The starting design is a 94-residue helical minibinder that lays its fourth helix across ribosome-binding factor A from an unclassified Spiroplasma. All structures and outcomes here are computed predictions, not experimental measurements.

The target sequence is: MSVQTERLQAEIMKYLGLMLNREFPNSKYMDKISIHEVRLTTDKRIAKVYYSIWLQDVNIKNVEEEIKKHSRYLRGLLAKKINTRVMPELSFEYDTALETANRIEDIIKANKQGK

The starting binder is: SELEEAFEFVERLLEKIRKHEEFSELAEIFDEFRREVREAKSKEEIRRALDIHLEELDEAAERISRELGNYYGIALGSILQQFMYQIVKLILSQ

Computed backbone of the complex, before any changes:
Amino acid sequence: MSVQTERLQAEIMKYLGLMLNREFPNSKYMDKISIHEVRLTTDKRIAKVYYSIWLQDVNIKNVEEEIKKHSRYLRGLLAKKINTRVMPELSFEYDTALETANRIEDIIKANKQGK
Amino acid sequence: SELEEAFEFVERLLEKIRKHEEFSELAEIFDEFRREVREAKSKEEIRRALDIHLEELDEAAERISRELGNYYGIALGSILQQFMYQIVKLILSQ
């Protein structure tokens, strides 16, 4: 994976994570979502955004619907913050607690392998 | 409580980060934030703890990523910053 791809993935993750907390105060779901990884597709047209929600007893389908309502708005805000020729479309994917833990470990392993 | 759930969730992530010396400073910053928030006696002290430690995480994450030649310090720092922000919002909403 190229340094340019890593940079864009990290920037999307950073700004999107902050935006959810700043743009949606007092939301039922949006400011309780944690973004744990962003993966660009090979053609860089889609950013797969992996997220979890730390609330118990939540219907994930409702969270998915809420995120989808704001997806284009969030992409627009990202386009203003990130220096890229084309901002990818956002595709959100829910992670279970186990999948979240695995993604953190994957970041650490990638660092060791990318020496 | 939601606050306890947030702290328990982030603690599992911190344990993984602490196992790796190159990222351990990020966990140390979060630990100091947690102590300051738990000891705080006013909303002002909590907001100050958030501001200080968000900035410390930014600086450490950028330095770590620069030293390693990648963006993984920034990625892990971002996760911890999201939890700092969410934890403070939970505390201030009570």
């Amino acid at each position: 994976m190229s340094v340019q791809t890593e940079r864009l993935q990290a920037e999307i993750m950073k700004y999107l994570g902050l935006m959810l907390n700043r743009e949606f105060p007092n939301s039922k779901y949006m400011d309780k979502i944690s973004i744990h990884e962003v993966r660009l597709t090979t053609d860089k047209r889609i950013a797969k955004v992996y997220y979890s929600i730390w609330l118990q007893d939540v219907n994930i389908k409702n969270v998915e619907e809420e995120i989808k309502k704001h997806s284009r708005y969030l992409r627009g805000l990202l386009a203003k913050k990130i220096n890229t020729r084309v901002m990818p479309e956002l595709s959100f994917e829910y992670d279970t607690a186990l999948e979240t833990a695995n993604r953190i470990e994957d970041i650490i392993k990638a660092n060791k392998q990318g020496k | 409580s939601e606050l306890e759930e947030a702290f328990e969730f982030v603690e599992r992530l911190l344990e993984k980060i602490r196992k790796h010396e190159e990222f351990s400073e990020l966990a140390e910053i979060f630990d100091e934030f947690r102590r300051e928030v738990r000891e705080a006696k006013s909303k002002e002290e909590i907001r100050r703890a958030l501001d200080i430690h968000l900035e410390e995480l930014d600086e450490a994450a950028e330095r770590i990523s620069r030293e390693l030649g990648n963006y993984y310090g920034i990625a892990l720092g971002s996760i911890l910053q999201q939890f700092m922000y969410q934890i403070v919002k939970l505390i201030l909403s009570q």

The binder's helix 4 runs along the target's first helix to a strand and the loop residue W54, while binder helix 1 and two loops meet the target's last helix. Each step alters the template, meaning the best design so far. Residues are the binder's unless marked as the target's.

True or false: Y72→N with Q82→W would cost the binder some binding? True, a large loss is predicted, and the template stays. Both sit in helix 4. Y72 hydrogen-bonds to target E6 and rests against the target's last helix, while Q82 lies on target G17 and hydrogen-bonds to the backbone of target I35. The variant cannot be placed reliably, so its contacts are unknown, and neither replacement can be blamed alone.

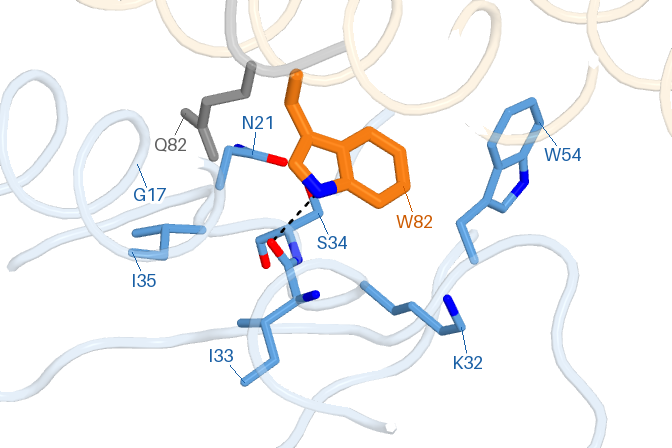
Q82→W near target G17, I35 and W54, with the old side chain gray, the new one orange and target residues blue. Here and below, any dashes link polar atoms that lie close in one sampled model; the text goes by what most predictions agree on, which may be fewer bonds.

Should you expect F23→L with Q82→M to boost binding? No, expect a steep decline, so neither is kept. The loop residue F23 leans on target I108 and N111. No dependable pose emerges, but leucine offers less surface, and methionine lacks the amide with which Q82 bonds to the target strand. Either could matter.

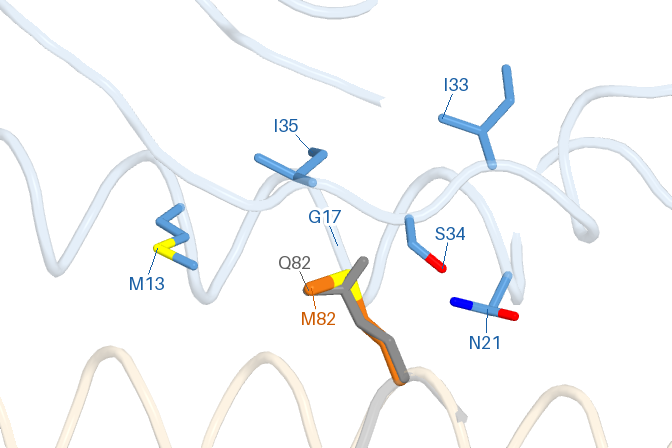
Q82→M near target M13, G17 and I35.

Would you agree that Q82→S with Y85→H makes a better binder? The prediction disagrees: it binds far worse and is dropped. In helix 4, serine is probably too short to reach the backbone of target I35, and histidine replaces a tyrosine resting on target N21. The pose is again uncertain. These setbacks all remove Q82, which suggests that it matters, though none isolates it.

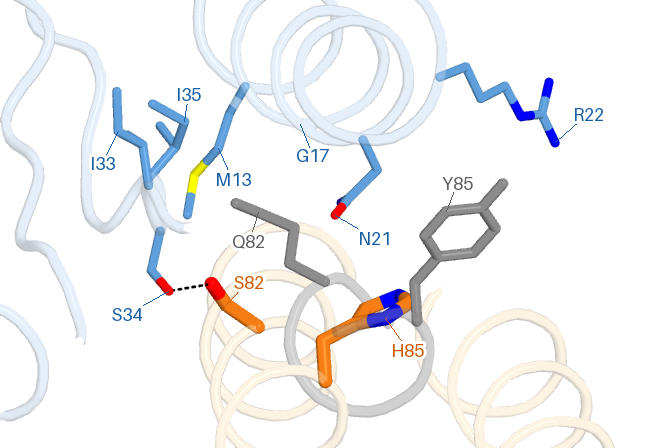
Q82→S and Y85→H near target G17, N21, R22 and I35.

How might D58→Y affect recognition of the target? Predicted recognition suffers, so D58 stays. From helix 3, this aspartate forms a salt bridge with target K14. The variant has no trustworthy pose, but trading a complementary charge for a bulky neutral ring is a plausible cause.

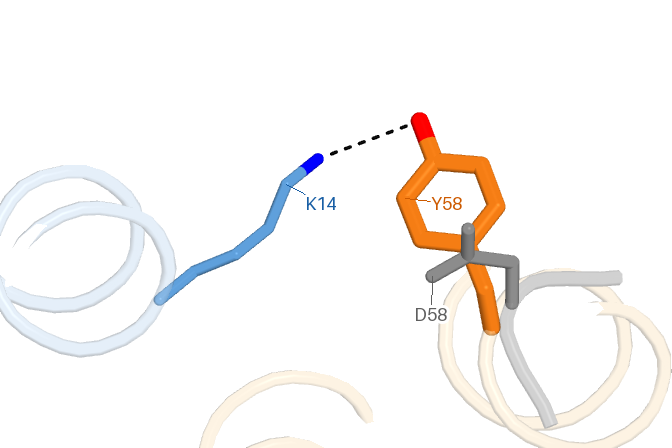
D58→Y beside target K14.

Is I17→E with L68→I worth trying? Probably not; binding is predicted to fall sharply, and the template stands. I17 in helix 1 only grazes target I108, as L68 in helix 3 does target N111. Such faint contacts explain little, and the variant's placement is unresolved. A charge at a hydrophobic position, or a beta-branched residue in a helix, might disturb the binder's own fold.

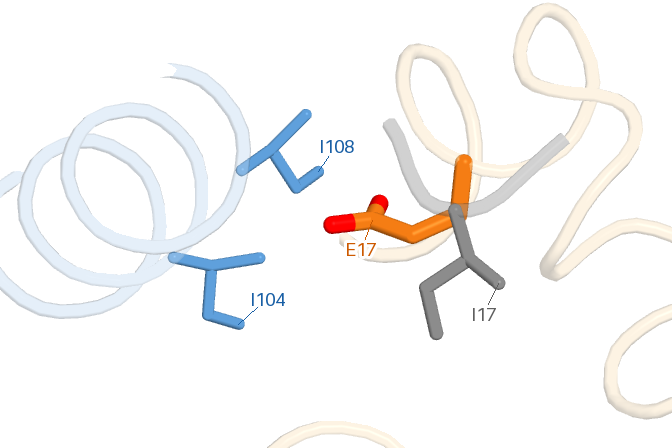
I17→E near target I104 and I108.

Does Q86→K render the binder less effective? No, it is predicted to bind more effectively and becomes the template. In helix 4, Q86 rests against target K32 and W54. Lysine keeps those contacts, touches target S34, and hydrogen-bonds to target N21 and the backbone of target D31 and I33. Its long, positively tipped side chain seems suited to this cluster of oxygen atoms. Elsewhere, Y85 gains target R22 and L76 loses target I104.

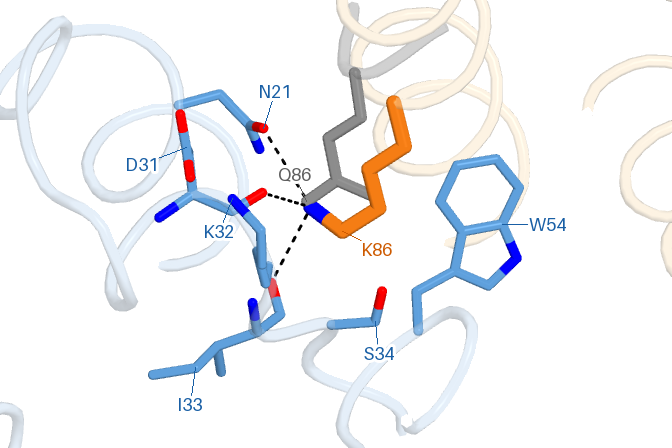
Q86→K among target N21, D31, I33 and W54.

True or false: Y72→K with I87→L would cost some binding? False; predicted binding rises, and both helix 4 replacements join the template. K72 stays against target I107 and A110 but lacks tyrosine's hydrogen bond to target E6 and its contact with target N111. I87 only brushes target W54, and L87 has no steady partner. Q81 gains target L18, while several contacts with the target's last helix disappear. Attraction between lysine and target E6 may help, but the contacts do not clearly explain the gain or assign it to either replacement.

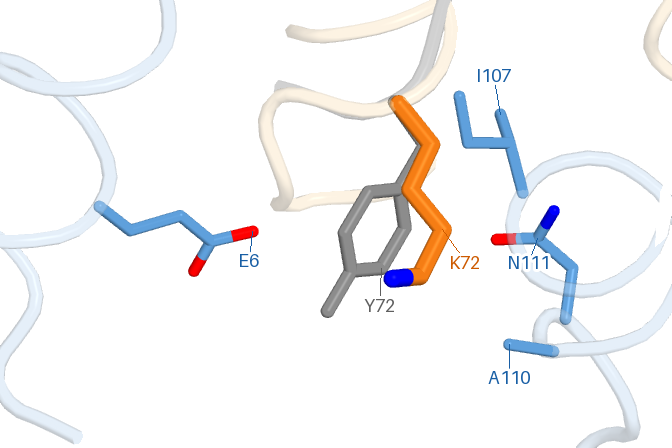
Y72→K near target E6, I107, A110 and N111.

Should you expect F9→H to boost binding? Yes, a boost is predicted, and H9 is carried forward. Both rings lie against target W54 from helix 1, but histidine also hydrogen-bonds to it. Nearby, L13 settles onto target T100, A101 and I104, although L76 loses target I108 and I79 loses target H36. The smaller, polar ring may let helix 1 sit more snugly.

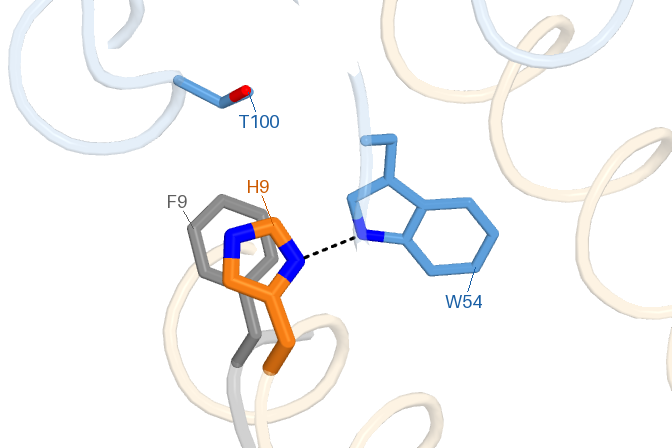
F9→H beside target W54 and T100.

Suppose someone claims that F83→W with K86→Q makes a better binder. Do you agree? You should disagree; predicted binding is about equal, and the template stays. In helix 4, W83 touches target W54 and T100 as phenylalanine does, whereas Q86 gives up lysine's hydrogen bonds and only skims the site. Since lysine does better than glutamine when changed alone, something may be compensating, perhaps the larger ring or a regained hydrogen bond from E22 to target N111.

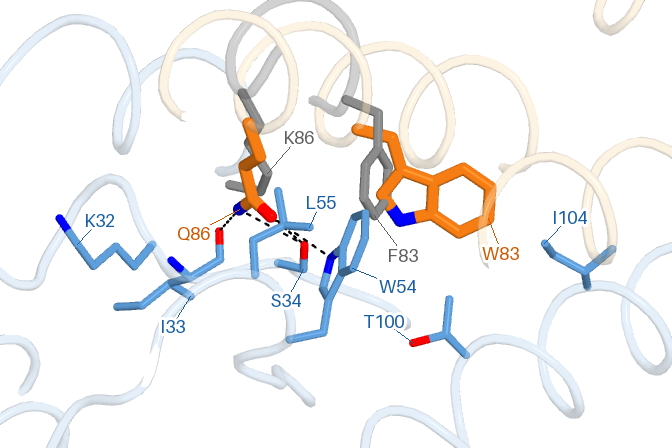
K86→Q and F83→W near target I33, S34, W54 and T100.

What does I74→N do to recognition? Predicted recognition looks essentially the same, so I74 remains. This helix 4 isoleucine lies against target A10 and K14, while asparagine hardly reaches target A10. Some polar contacts also vanish, including a salt bridge from E62 to target K14. The contacts do not explain why these losses are tolerated.

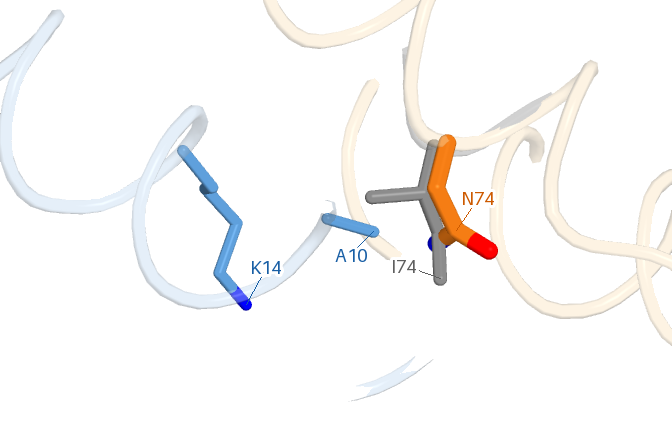
I74→N beside target A10 and K14.

Is Y85→F worth making? Not for binding; no real change is expected, and tyrosine stays. Either ring reaches from helix 4 to cover target L18, N21 and R22. Removing the hydroxyl costs a hydrogen bond to target R22, and K86 loses its bond to target N21. The ring's packing therefore seems more important than its hydroxyl.

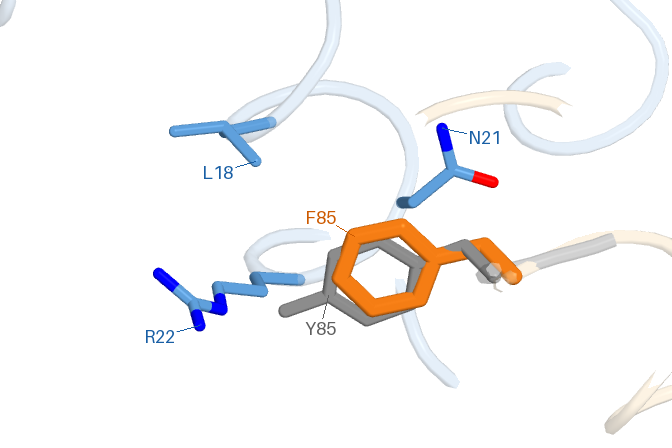
Y85→F against target L18, N21 and R22.

Does Y71→N with F83→D make the binder less effective? No, it is predicted to be about equally effective, and the template is unchanged. In helix 4, N71 keeps target R7 and A10 but loses target E6, while D83 keeps target W54 but loses target T100. New contacts, including a salt bridge from E62 to target R7, may offset the loss of the rings.

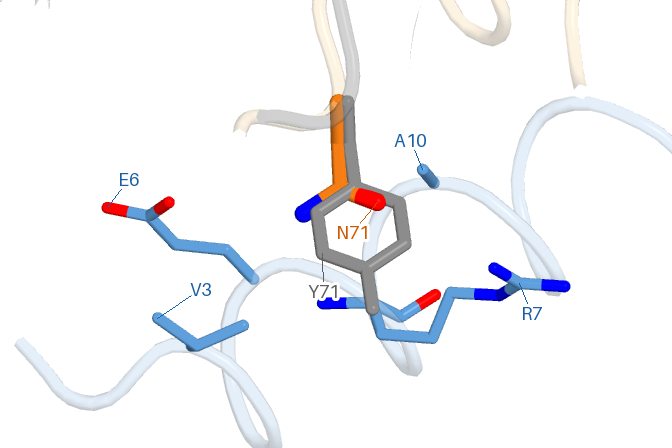
Y71→N near target V3, E6, R7 and A10.

True or false: I17→L with F83→H would sacrifice some binding? False; modelled binding improves, and the pair enters the template. L17 in helix 1 meets target I104, and H83 in helix 4 meets target W54 and T100, just as their predecessors do. Unchanged partners leave the gain unexplained. Leucine's preference for helices or histidine's polarity could contribute, but neither replacement is tested alone.

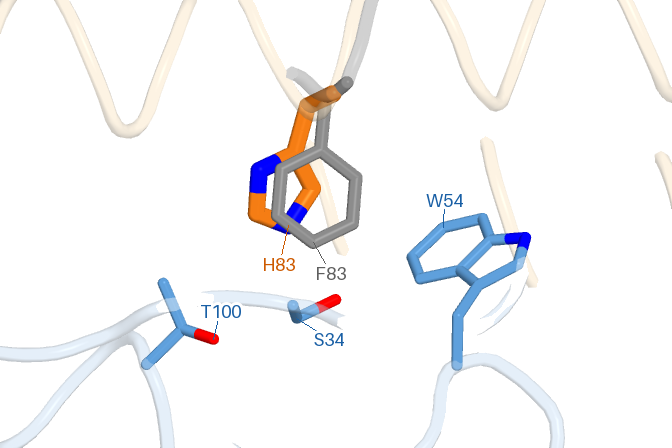
F83→H near target S34, W54 and T100.

Should you expect K86→E to strengthen binding? No, expect a decline, so K86 stays. Glutamate hydrogen-bonds to target S34 and still touches target W54, but lysine's bonds to target N21, D31 and I33 are gone. A carboxylate cannot donate to backbone oxygens and may be repelled by target D31. K89 takes over some of that bonding, yet A6, H9 and H83 all lose contact with target W54.

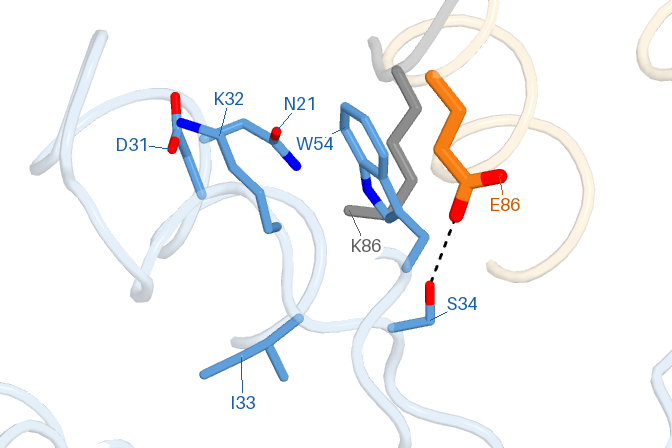
K86→E among target N21, D31, S34 and W54.

Would you agree that L68→H with Q81→W improves on the template? The prediction says it binds far worse, and both are discarded. In helix 3, H68 loses leucine's contact with target N111, while in helix 4, W81 keeps target L18 and adds target K14. Despite new contacts with target I107 and I108, F23 and N70 both let go of target N111, and K72 loses a salt bridge to target E6. Disruption around target N111 is a plausible cause.

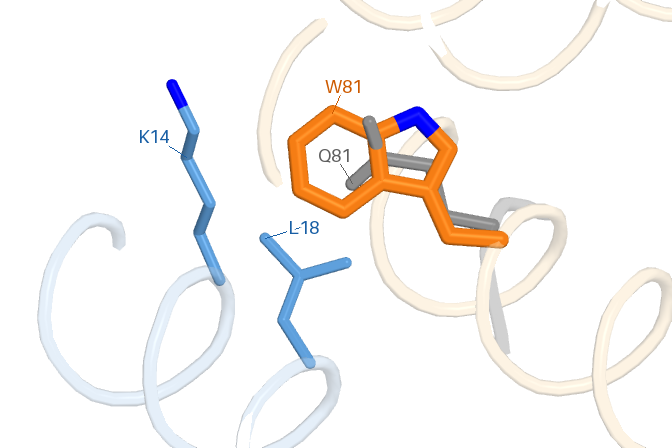
Q81→W beside target K14 and L18.

How does Q81→M affect recognition? It looks essentially the same in the prediction, so Q81 remains. Like tryptophan, methionine keeps target L18 and adds target K14, apparently without benefit. This tolerance hints that L68→H contributes to the previous step's loss, although tryptophan's bulk could also be responsible.

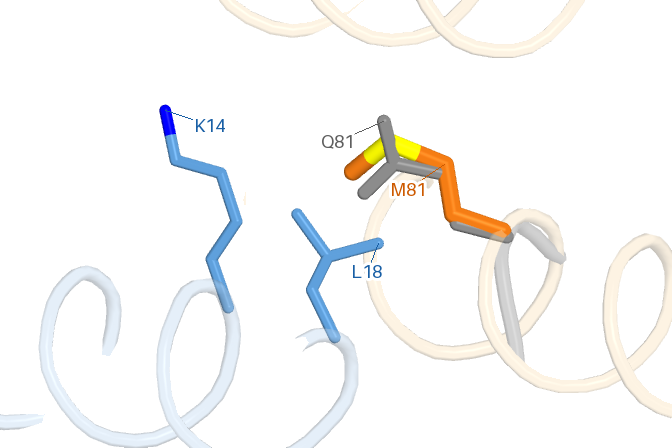
Q81→M beside target K14 and L18.

The best design overall carries F9→H, I17→L, Y72→K, F83→H, Q86→K and I87→L. It has a confidently modelled interface and is predicted to bind far better than the start.

Its sequence is: SELEEAFEHVERLLEKLRKHEEFSELAEIFDEFRREVREAKSKEEIRRALDIHLEELDEAAERISRELGNYKGIALGSILQQHMYKLVKLILSQ

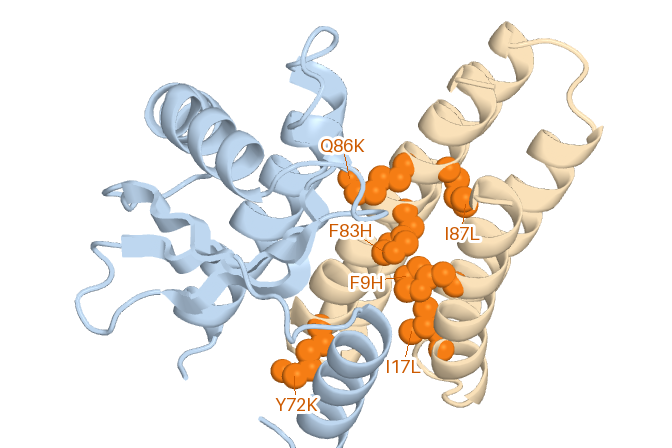
The final complex, with the target pale blue, the binder pale orange and side chains that differ from the start as orange spheres.

Against this target, the predictions favor a helix 4 that hydrogen-bonds to exposed backbone, with lysine at 86 for target D31 and I33 and, on less direct evidence, glutamine at 82 for target I35. Beside target W54 they favor a small polar ring, histidine, at 9, and opposite target K14 an acidic side chain at 58. Along the target's last helix, the favored design places hydrophobic L13, L17, F23, L68 and L76, with N70 hydrogen-bonding to target N111. K72 with L87, and L17 with H83, are supported only as pairs.

The predictions tolerate asparagine at 74, methionine at 81 and phenylalanine at 85, without reward. They argue against a negative charge at 86 or tyrosine at 58, and the paired replacements advise caution about removing Q82, putting a charge at 17 or disturbing the residues around target N111.